Reshaping a minibinder against an ATP-cone domain

The starting design was a helical minibinder of 84 residues, with its first three helices lying against a largely helical stretch of an ATP-cone domain-containing protein from Bacillota.

Target sequence: MGKVLLTKNNIEEYISKSQSKIYVDKNMILTSGAQDIIRNRGISIIYDKSREEKSEDAICSATEMITKQLIKILKEQHSITDEAQVKNICNLILQKINEKK

Starting binder: SSKSLEEIIFSIFSNKSLRQTLAKVFEKLVKEGLKEEAVKFFSGIGDFLVDIFAGYDDPRYKELIEKYKKAFKSDEALKKFASD

Modelled complex:
């Protein structure tokens, strides 16, 4: 059982157009040429999947806290009680804030 | 309707309670060891405000955008942002 060498010449076999992340573990060797191609495509290289999952959970929790405050402000200070309008404004704000890149 | 989207957004992000919540969330993420991620997440707020106000030449909007762009650059800036 050997390590996988990811080079400029073979990296295209491991990535796709819709991919935003690639997980690299200890069984992979990633050359600088392969790294350049990955990053040029806008793909994030993740060496610590556990930290990435912690980050995603924390951002989700942060989003919930911010959403609660946005709803409160919309209802209390602007008298916007239409649930669809509140949802649309919150989604507009949060979608942009959560936008990667 | 009684208010434009831009004026609603301006009022929301001028709200002190929101700024205090944002500072608290940012500090929580930093304490969890996620400062780089926090800076990236909160930089999106500045970008959002730029997008919303891009078609308007209003000094109130420019001032708000600058306030948000400065807020997460240092601990001192964040405290000023939340207390202002």
């Amino acid at each position: 059982m050997g390590k996988v060498l990811l080079t400029k010449n073979n990296i295209e076999e491991y990535i796709s157009k819709s991919q935003s992340k690639i997980y690299v573990d200890k069984n992979m060797i990633l050359t600088s040429g392969a790294q350049d191609i990955i990053r040029n495509r806008g793909i994030s290289i993740i060496y610590d999947k556990s930290r990435e999952e912690k980050s995603e959970d924390a951002i989700c929790s942060a989003t919930e806290m911010i959403t609660k405050q946005l709803i409160k402000i919309l209802k209390e200070q602007h008298s916007i009680t239409d649930e669809a309008q509140v949802k649309n404004i919150c989604n507009l704000i949060l979608q942009k804030i959560n936008e990667k890149k | 309707s009684s208010k434009s989207l831009e004026e609603i957004i301006f009022s929301i992000f001028s709200n002190k309670s929101l700024r205090q919540t944002l500072a608290k969330v940012f500090e929580k993420l930093v304490k969890e060891g996620l400062k780089e991620e926090a800076v990236k997440f909160f930089s999106g707020i500045g970008d959002f405000l730029v997008d919303i106000f891009a078609g308007y030449d209003d000094p109130r909007y420019k001032e708000l955008i600058e306030k948000y762009k400065k807020a997460f650059k240092s601990d001192e800036a964040l405290k000023k942002f939340a207390s202002d």

The binder's Leu18, Leu22 and Phe41 met a hydrophobic strip formed by the target's Ile66, Leu70, Ile73 and Ile97. Its Phe48 covered the target's Leu92, Ile93 and Lys96, and its Glu37 and Asp51 made salt bridges to the target's Arg51 and Lys96, respectively. Every structure and binding effect described here was computed, and none was measured. All substitutions were in the binder.

Round one was Leu18Phe/Gly44Asn. Leu18, in the second helix, lay against the target's Gln69, Leu70 and Ile73, while Gly44, in the third, grazed its Ile97. The pair seemed to enhance predicted affinity and became the best design so far. The phenylalanine also reached the target's Ile66, and the asparagine hydrogen-bonded to the backbone of its Ile97 and Glu99. Fuller hydrophobic coverage, the polar anchor or both may have helped.

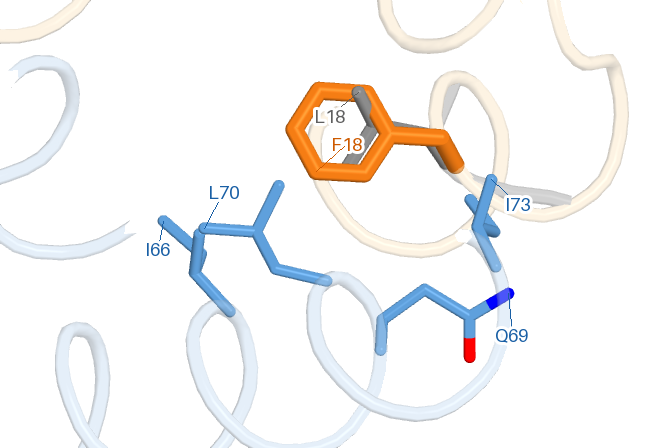
Leu18Phe beside the target's Ile66, Gln69, Leu70 and Ile73, with the old side chain gray, the new one orange and target residues blue. In every panel, a dashed line is a polar contact in that particular model; the text follows the consensus of the predictions, so the two can differ.

Round two tried Phe48Gln/Asp75Trp. Phe48 covered the target's Leu92, Ile93 and Lys96; Asp75 had no lasting partner. This binder underperformed the best design so far in the predictions. Gln48 kept the target's Lys96 and bonded to its Glu99 backbone but let go of both hydrophobic residues, while Trp75 only brushed the target. The hydrogen bond probably could not repay the lost nonpolar contact.

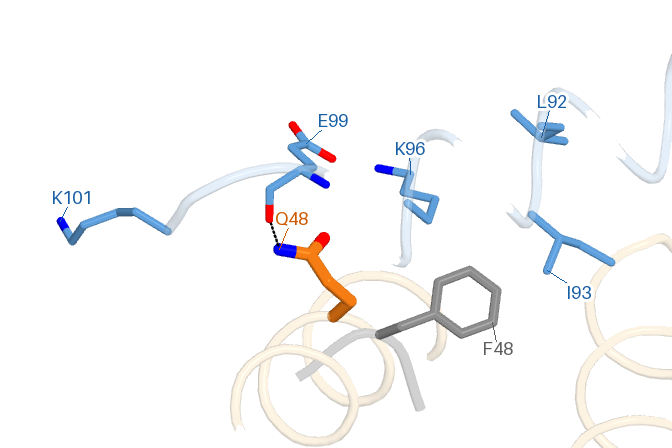
Phe48Gln with the target's Leu92, Ile93, Lys96, Glu99 and Lys101.

Next came Leu5Phe/Lys31Gln/Lys40Trp. Leu5 touched the target's Leu92, Lys31 hydrogen-bonded to its Ser20, and Lys40 skimmed its Glu99 and Lys101. Here is what the trio did: it lowered predicted affinity. Phe5 and Gln31 kept the old contacts and Trp40 found the target's Ile59, but the binder's Phe48 slipped off the target's Leu92. The added bulk may have disturbed the fit.

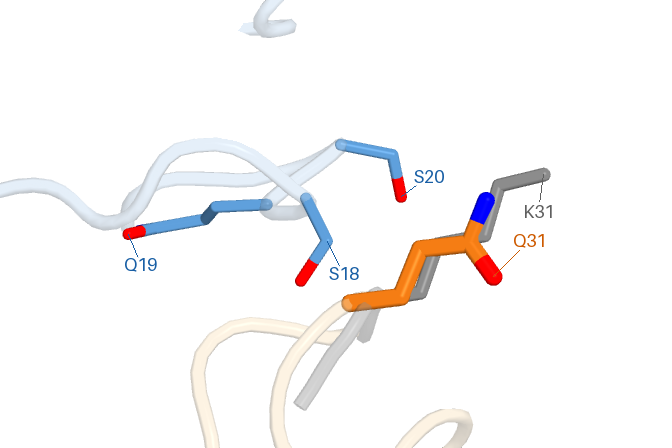
Lys31Gln near the target's Ser18, Gln19 and Ser20.

Round four was Thr21Tyr/Lys31Ser/Glu32Asp, all in the second helix. Thr21 rested on the target's Met65 and Gln69, Lys31 bonded to its Ser20, and Glu32 paired with its Lys21. The computed effect on binding was unfavorable. The salt bridge survived and Tyr21 and Ser31 added hydrogen bonds, yet the binder's Phe18 lost the target's Ile66. Perhaps the large tyrosine nudged the helix.

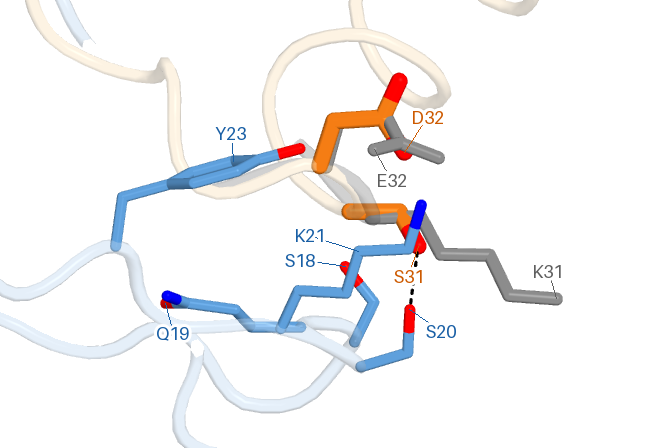
Lys31Ser/Glu32Asp with the target's Ser18, Gln19, Ser20, Lys21 and Tyr23.

In round five, Leu5Ile/Ile45Met/Asp75Gln changed the residues touching the target's Leu92 and Ile97, along with the unengaged Asp75. Predicted binding remained comparable, so the set was dropped. Ile5 and Met45 kept the same partners, suggesting that these sites could accept other nonpolar shapes.

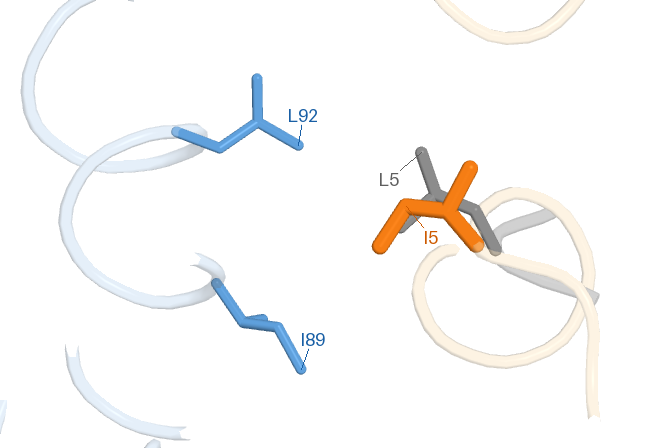
Leu5Ile beside the target's Ile89 and Leu92.

Round six brought Phe18Ile/Leu34Gly. Phe18 spanned the target's Ile66, Gln69, Leu70 and Ile73, and Leu34, in a loop, leaned on its Ser55. The pair seemed to diminish predicted affinity greatly. Ile18 fell short of the target's Ile66, Gly34 made no lasting contact, and the binder's Glu37 lost its salt bridge. Trimming both side chains plausibly loosened two parts of the interface at once.

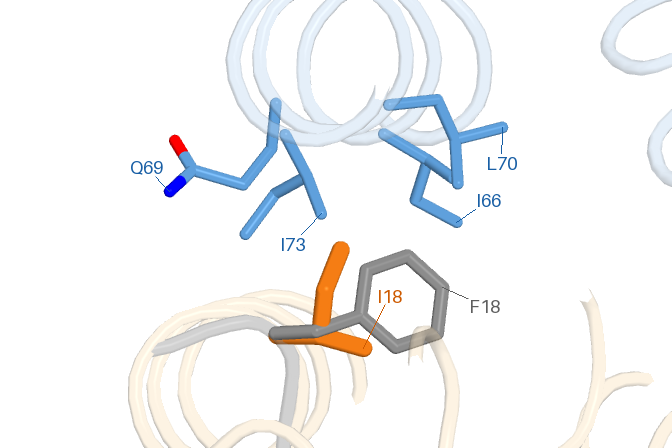
Phe18Ile with the target's Ile66, Gln69, Leu70 and Ile73.

Round seven tested Phe48Leu/Ile52Lys. Phe48 lay over the target's Leu92, Ile93 and Lys96, with Ile52 just reaching that Leu92. In the modelling, this binder performed like the best design so far and was set aside. Leu48 gave up the target's Leu92 but held the other two, and Lys52 stayed marginal. Taken with the glutamine result, this suggested that position 48 needed hydrophobic character more than a ring.

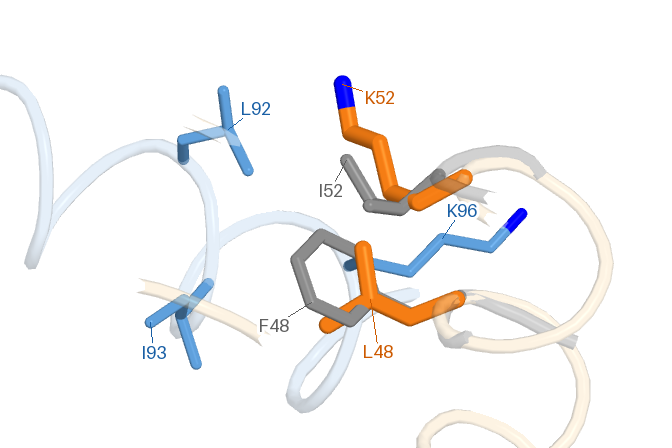
Phe48Leu/Ile52Lys with the target's Leu92, Ile93 and Lys96.

Then came Asn15Gln/Leu29Arg/Glu32Gln. Asn15, in a loop, touched the target's Ile73 and bonded to its Gln77; Leu29 met its Ala58, and Glu32 paired with its Lys21. What did this do? It kept predicted affinity unchanged, and nothing was retained. Gln15 held only the target's Ile73, while Arg29 and Gln32 made glancing contacts. The lost hydrogen bond and salt bridge apparently mattered little.

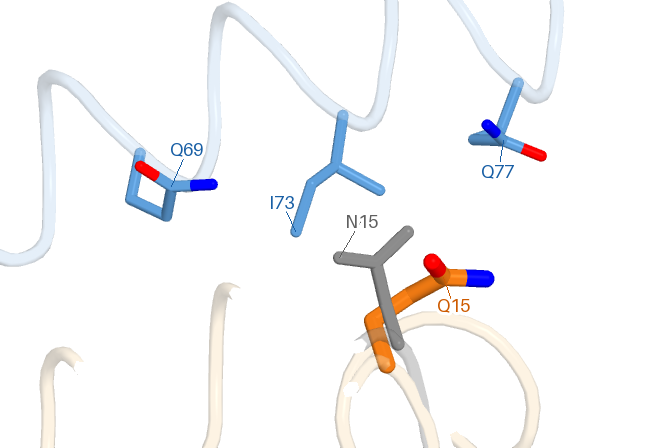
Asn15Gln near the target's Gln69, Ile73 and Gln77.

Round nine was Phe18Asp/Glu37Val. Phe18 sat on the target's strip from Ile66 to Ile73, and Glu37 engaged its Arg51 and Ser55. The predicted effect was strongly unfavorable. No reliable bound arrangement emerged, so new contacts could not be read. Burying a charge against hydrophobic residues is generally costly, but removing the salt bridge may have contributed too.

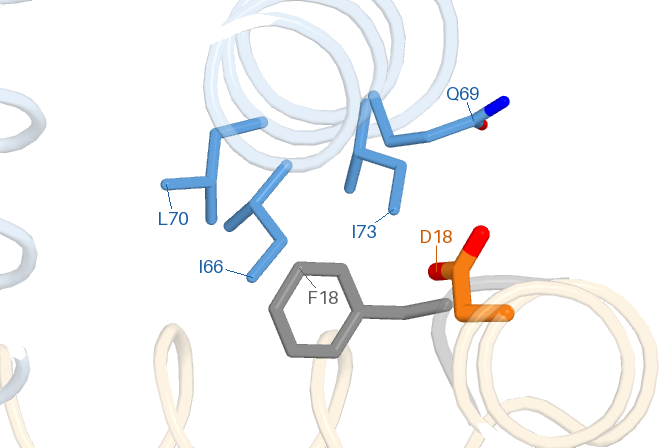
Phe18Asp with the target's Ile66, Gln69, Leu70 and Ile73.

Round ten tried Asn15Met/Leu22Trp. Asn15 contacted the target's Ile73 and Gln77, and Leu22 its Ile66. Modelled binding deteriorated. Met15 touched both old partners without the hydrogen bond. Trp22 extended to the target's Ile97, but the binder's Phe41 lost the target's Ile66, which hinted at crowding in the center.

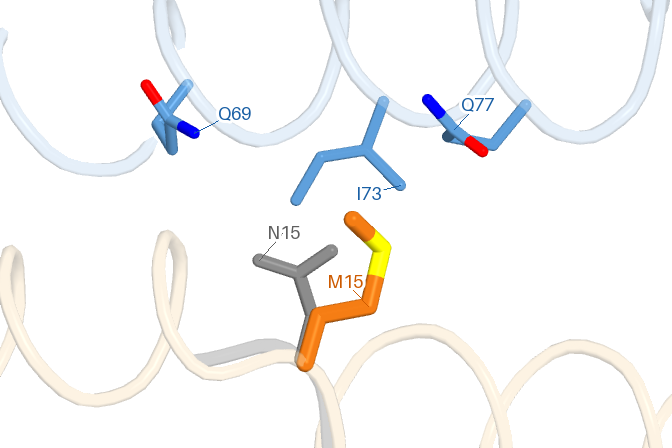
Asn15Met near the target's Gln69, Ile73 and Gln77.

Round eleven was Lys28Leu/Phe42Ala. Lys28, in the second helix, hydrogen-bonded to the target's Ser61; Phe42, in the third, had no persistent partner. The pair seemed to raise predicted affinity and became the best design so far. Leu28 lightly touched the target's Ala58, Ser61 and Ala62, Ala42 stayed out of contact, and the binder's Thr21 gained the target's Ile66. A nonpolar residue may suit that alanine-rich patch, but these contacts did not clearly explain the gain.

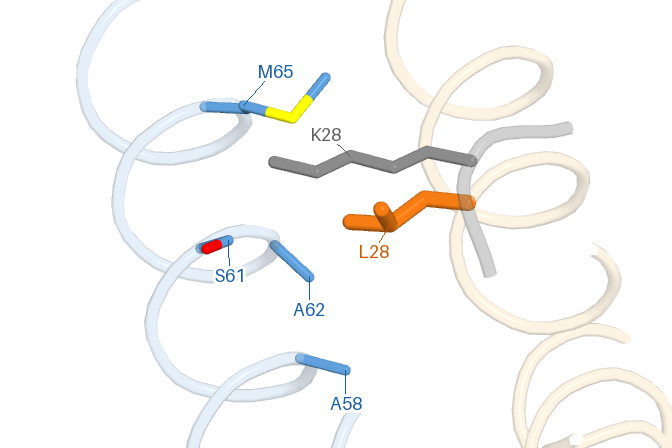
Lys28Leu with the target's Ala58, Ser61, Ala62 and Met65.

Round twelve applied Val25Ser/Leu28Phe/Glu36Asp. Val25 rested on the target's Ala62, Met65 and Ile66, Leu28 skimmed the patch around its Ala58, and Glu36 paired with its Arg51. The resulting binder matched the best design so far in predicted binding and was not kept. Ser25 made only faint contacts and Asp36 lost the salt bridge, while Phe28 settled onto the target's Ala58 and Ser61. Gains and losses may have cancelled.

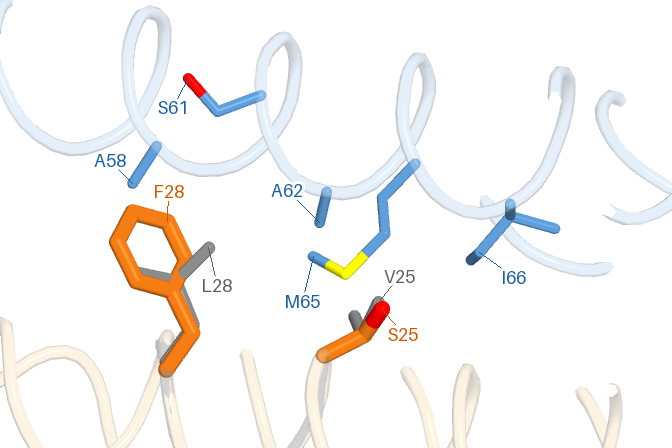
Val25Ser/Leu28Phe with the target's Ala58, Ser61, Ala62, Met65 and Ile66.

Next was Leu22Tyr/Glu32Val. Leu22 touched the target's Ile66, and Glu32 now made a backbone hydrogen bond with its Lys54. Here is what followed: predicted affinity fell. Tyr22 had no stable target contact, and Val32 lost the hydrogen bond. As with tryptophan, a large ring seemed a poor fit at position 22, although neither was tested alone.

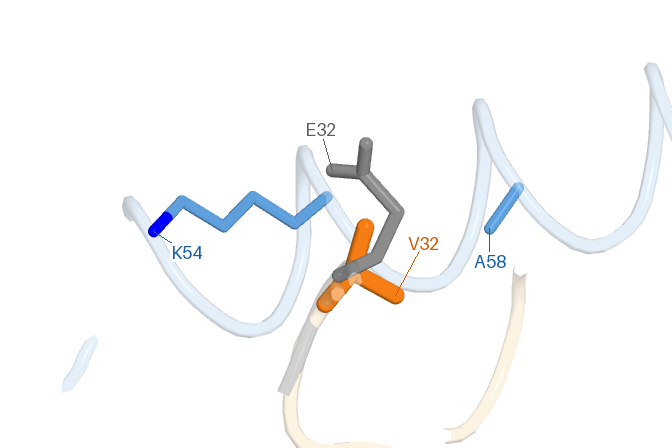
Glu32Val near the target's Lys54 and Ala58.

Round fourteen combined Lys3Pro/Val25Ala/Lys40Asn. Lys3 bonded to the target's His78, Val25 met its Ala62, Met65 and Ile66, and Lys40 brushed its tail. The computed effect on binding was neutral, and the set was dropped. Pro3 lost contact and Ala25 kept only the target's Ala62, while Asn40 bonded to its Glu99 backbone. As with serine, a small side chain at position 25 appeared tolerable.

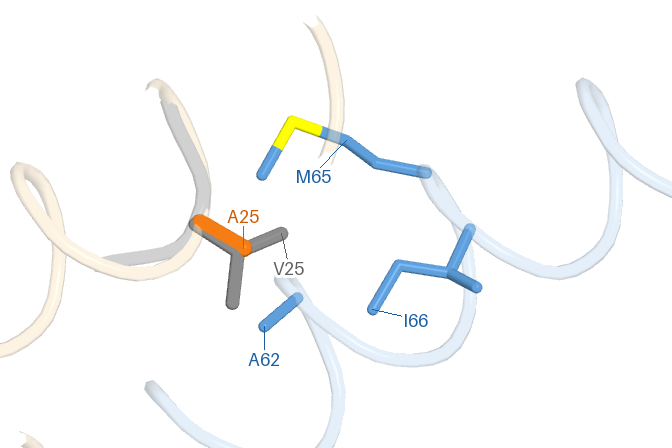
Val25Ala with the target's Ala62, Met65 and Ile66.

Round fifteen was Ile9Phe/Glu32Asn. Ile9, in the first helix, lay against the target's Ile93, and Glu32 bonded to its Lys54. Predicted binding stayed comparable, so neither was adopted. Asn32 lost that bond. Phe9 added the target's Leu92 just as the binder's Leu5 gave it up, probably an even trade.

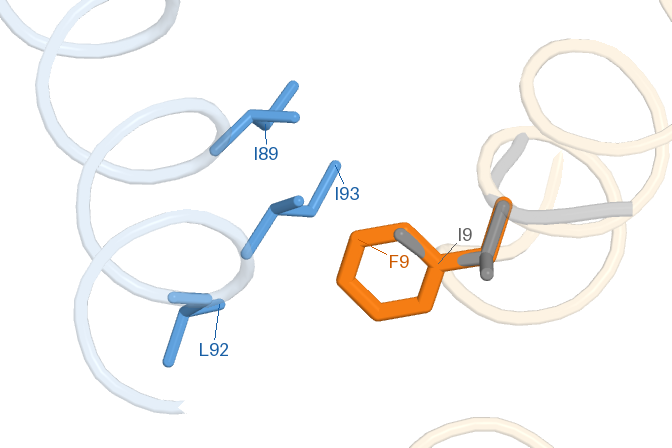
Ile9Phe beside the target's Ile89, Leu92 and Ile93.

Round sixteen tried Ser17Asn/Asn44Ser/Ile45Thr. Ser17 grazed the target's Gln69, Asn44 bonded to its backbone at Lys96, Ile97 and Glu99, and both Asn44 and Ile45 touched that Ile97. The trio seemed to leave predicted affinity intact and was not kept. Asn17 remained peripheral, and Ser44 and Thr45 still met the target's Ile97. The backbone hydrogen bonds were gone, so they were apparently dispensable here.

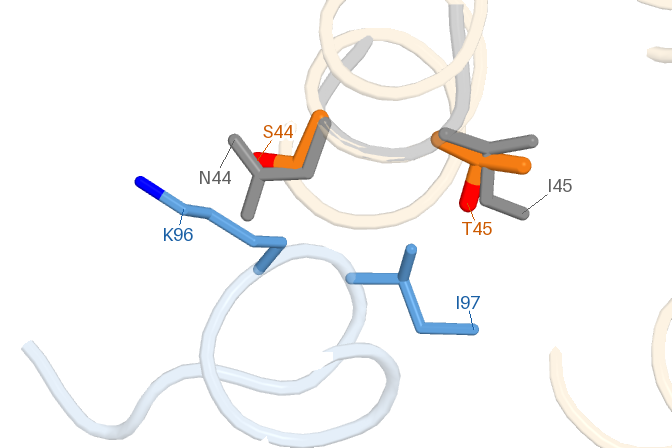
Asn44Ser/Ile45Thr with the target's Lys96 and Ile97.

Round seventeen was Asn15Ser/Val25Ala/Leu29Tyr. Asn15 touched the target's Ile73, Val25 its Ala62, Met65 and Ile66, and Leu29 only just reached its Ala58. This binder outperformed the best design so far in the predictions and replaced it. Ser15 and Ala25 made light contacts, while Tyr29 spread across the target's Ala58, Ile59 and Ala62. The ring may have covered this patch better than leucine or arginine, perhaps using room left by the binder's Ala25, but no substitution was isolated.

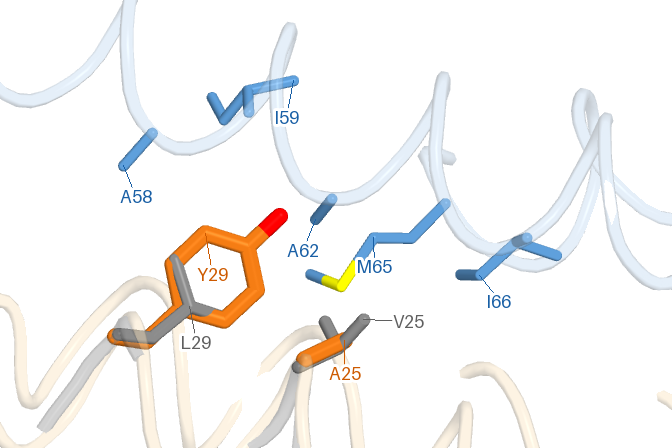
Val25Ala/Leu29Tyr with the target's Ala58, Ile59, Ala62, Met65 and Ile66.

That design, carrying Asn15Ser/Leu18Phe/Val25Ala/Lys28Leu/Leu29Tyr/Phe42Ala/Gly44Asn, was the best overall. It had a confidently modelled interface and was predicted to bind far better than the start.

Final binder: SSKSLEEIIFSIFSSKSFRQTLAKAFELYVKEGLKEEAVKFASNIGDFLVDIFAGYDDPRYKELIEKYKKAFKSDEALKKFASD

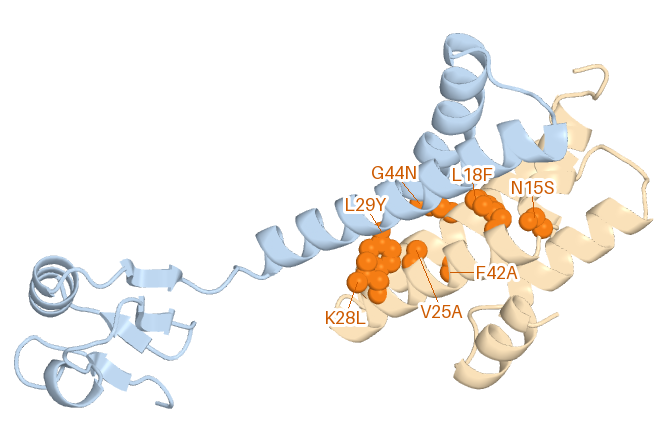
The final complex, with the target pale blue, the binder pale orange and side chains that differ from the start as orange spheres.

So what did this target want? The predictions favored broad hydrophobic coverage: phenylalanine at binder position 18 over the target's Ile66, Leu70 and Ile73, supported by the binder's Leu22 and Phe41, and phenylalanine or leucine at 48 against the target's Ile93. Around the target's Ala58 and Ala62, they favored a nonpolar residue at binder position 28 and tyrosine at 29, with a small neighbor at 25. The binder's Glu37 and Asp51 supplied flanking salt bridges, and asparagine or serine served at 44.

Since substitutions always came in groups, the cautions are inferences. The predictions argued against a charged or beta-branched residue at binder position 18, large rings at 21 or 22, a polar residue at 48, and stripping away Leu34 or Glu37. Extra hydrogen bonds at the rim did not appear to make up for lost hydrophobic contact in the center.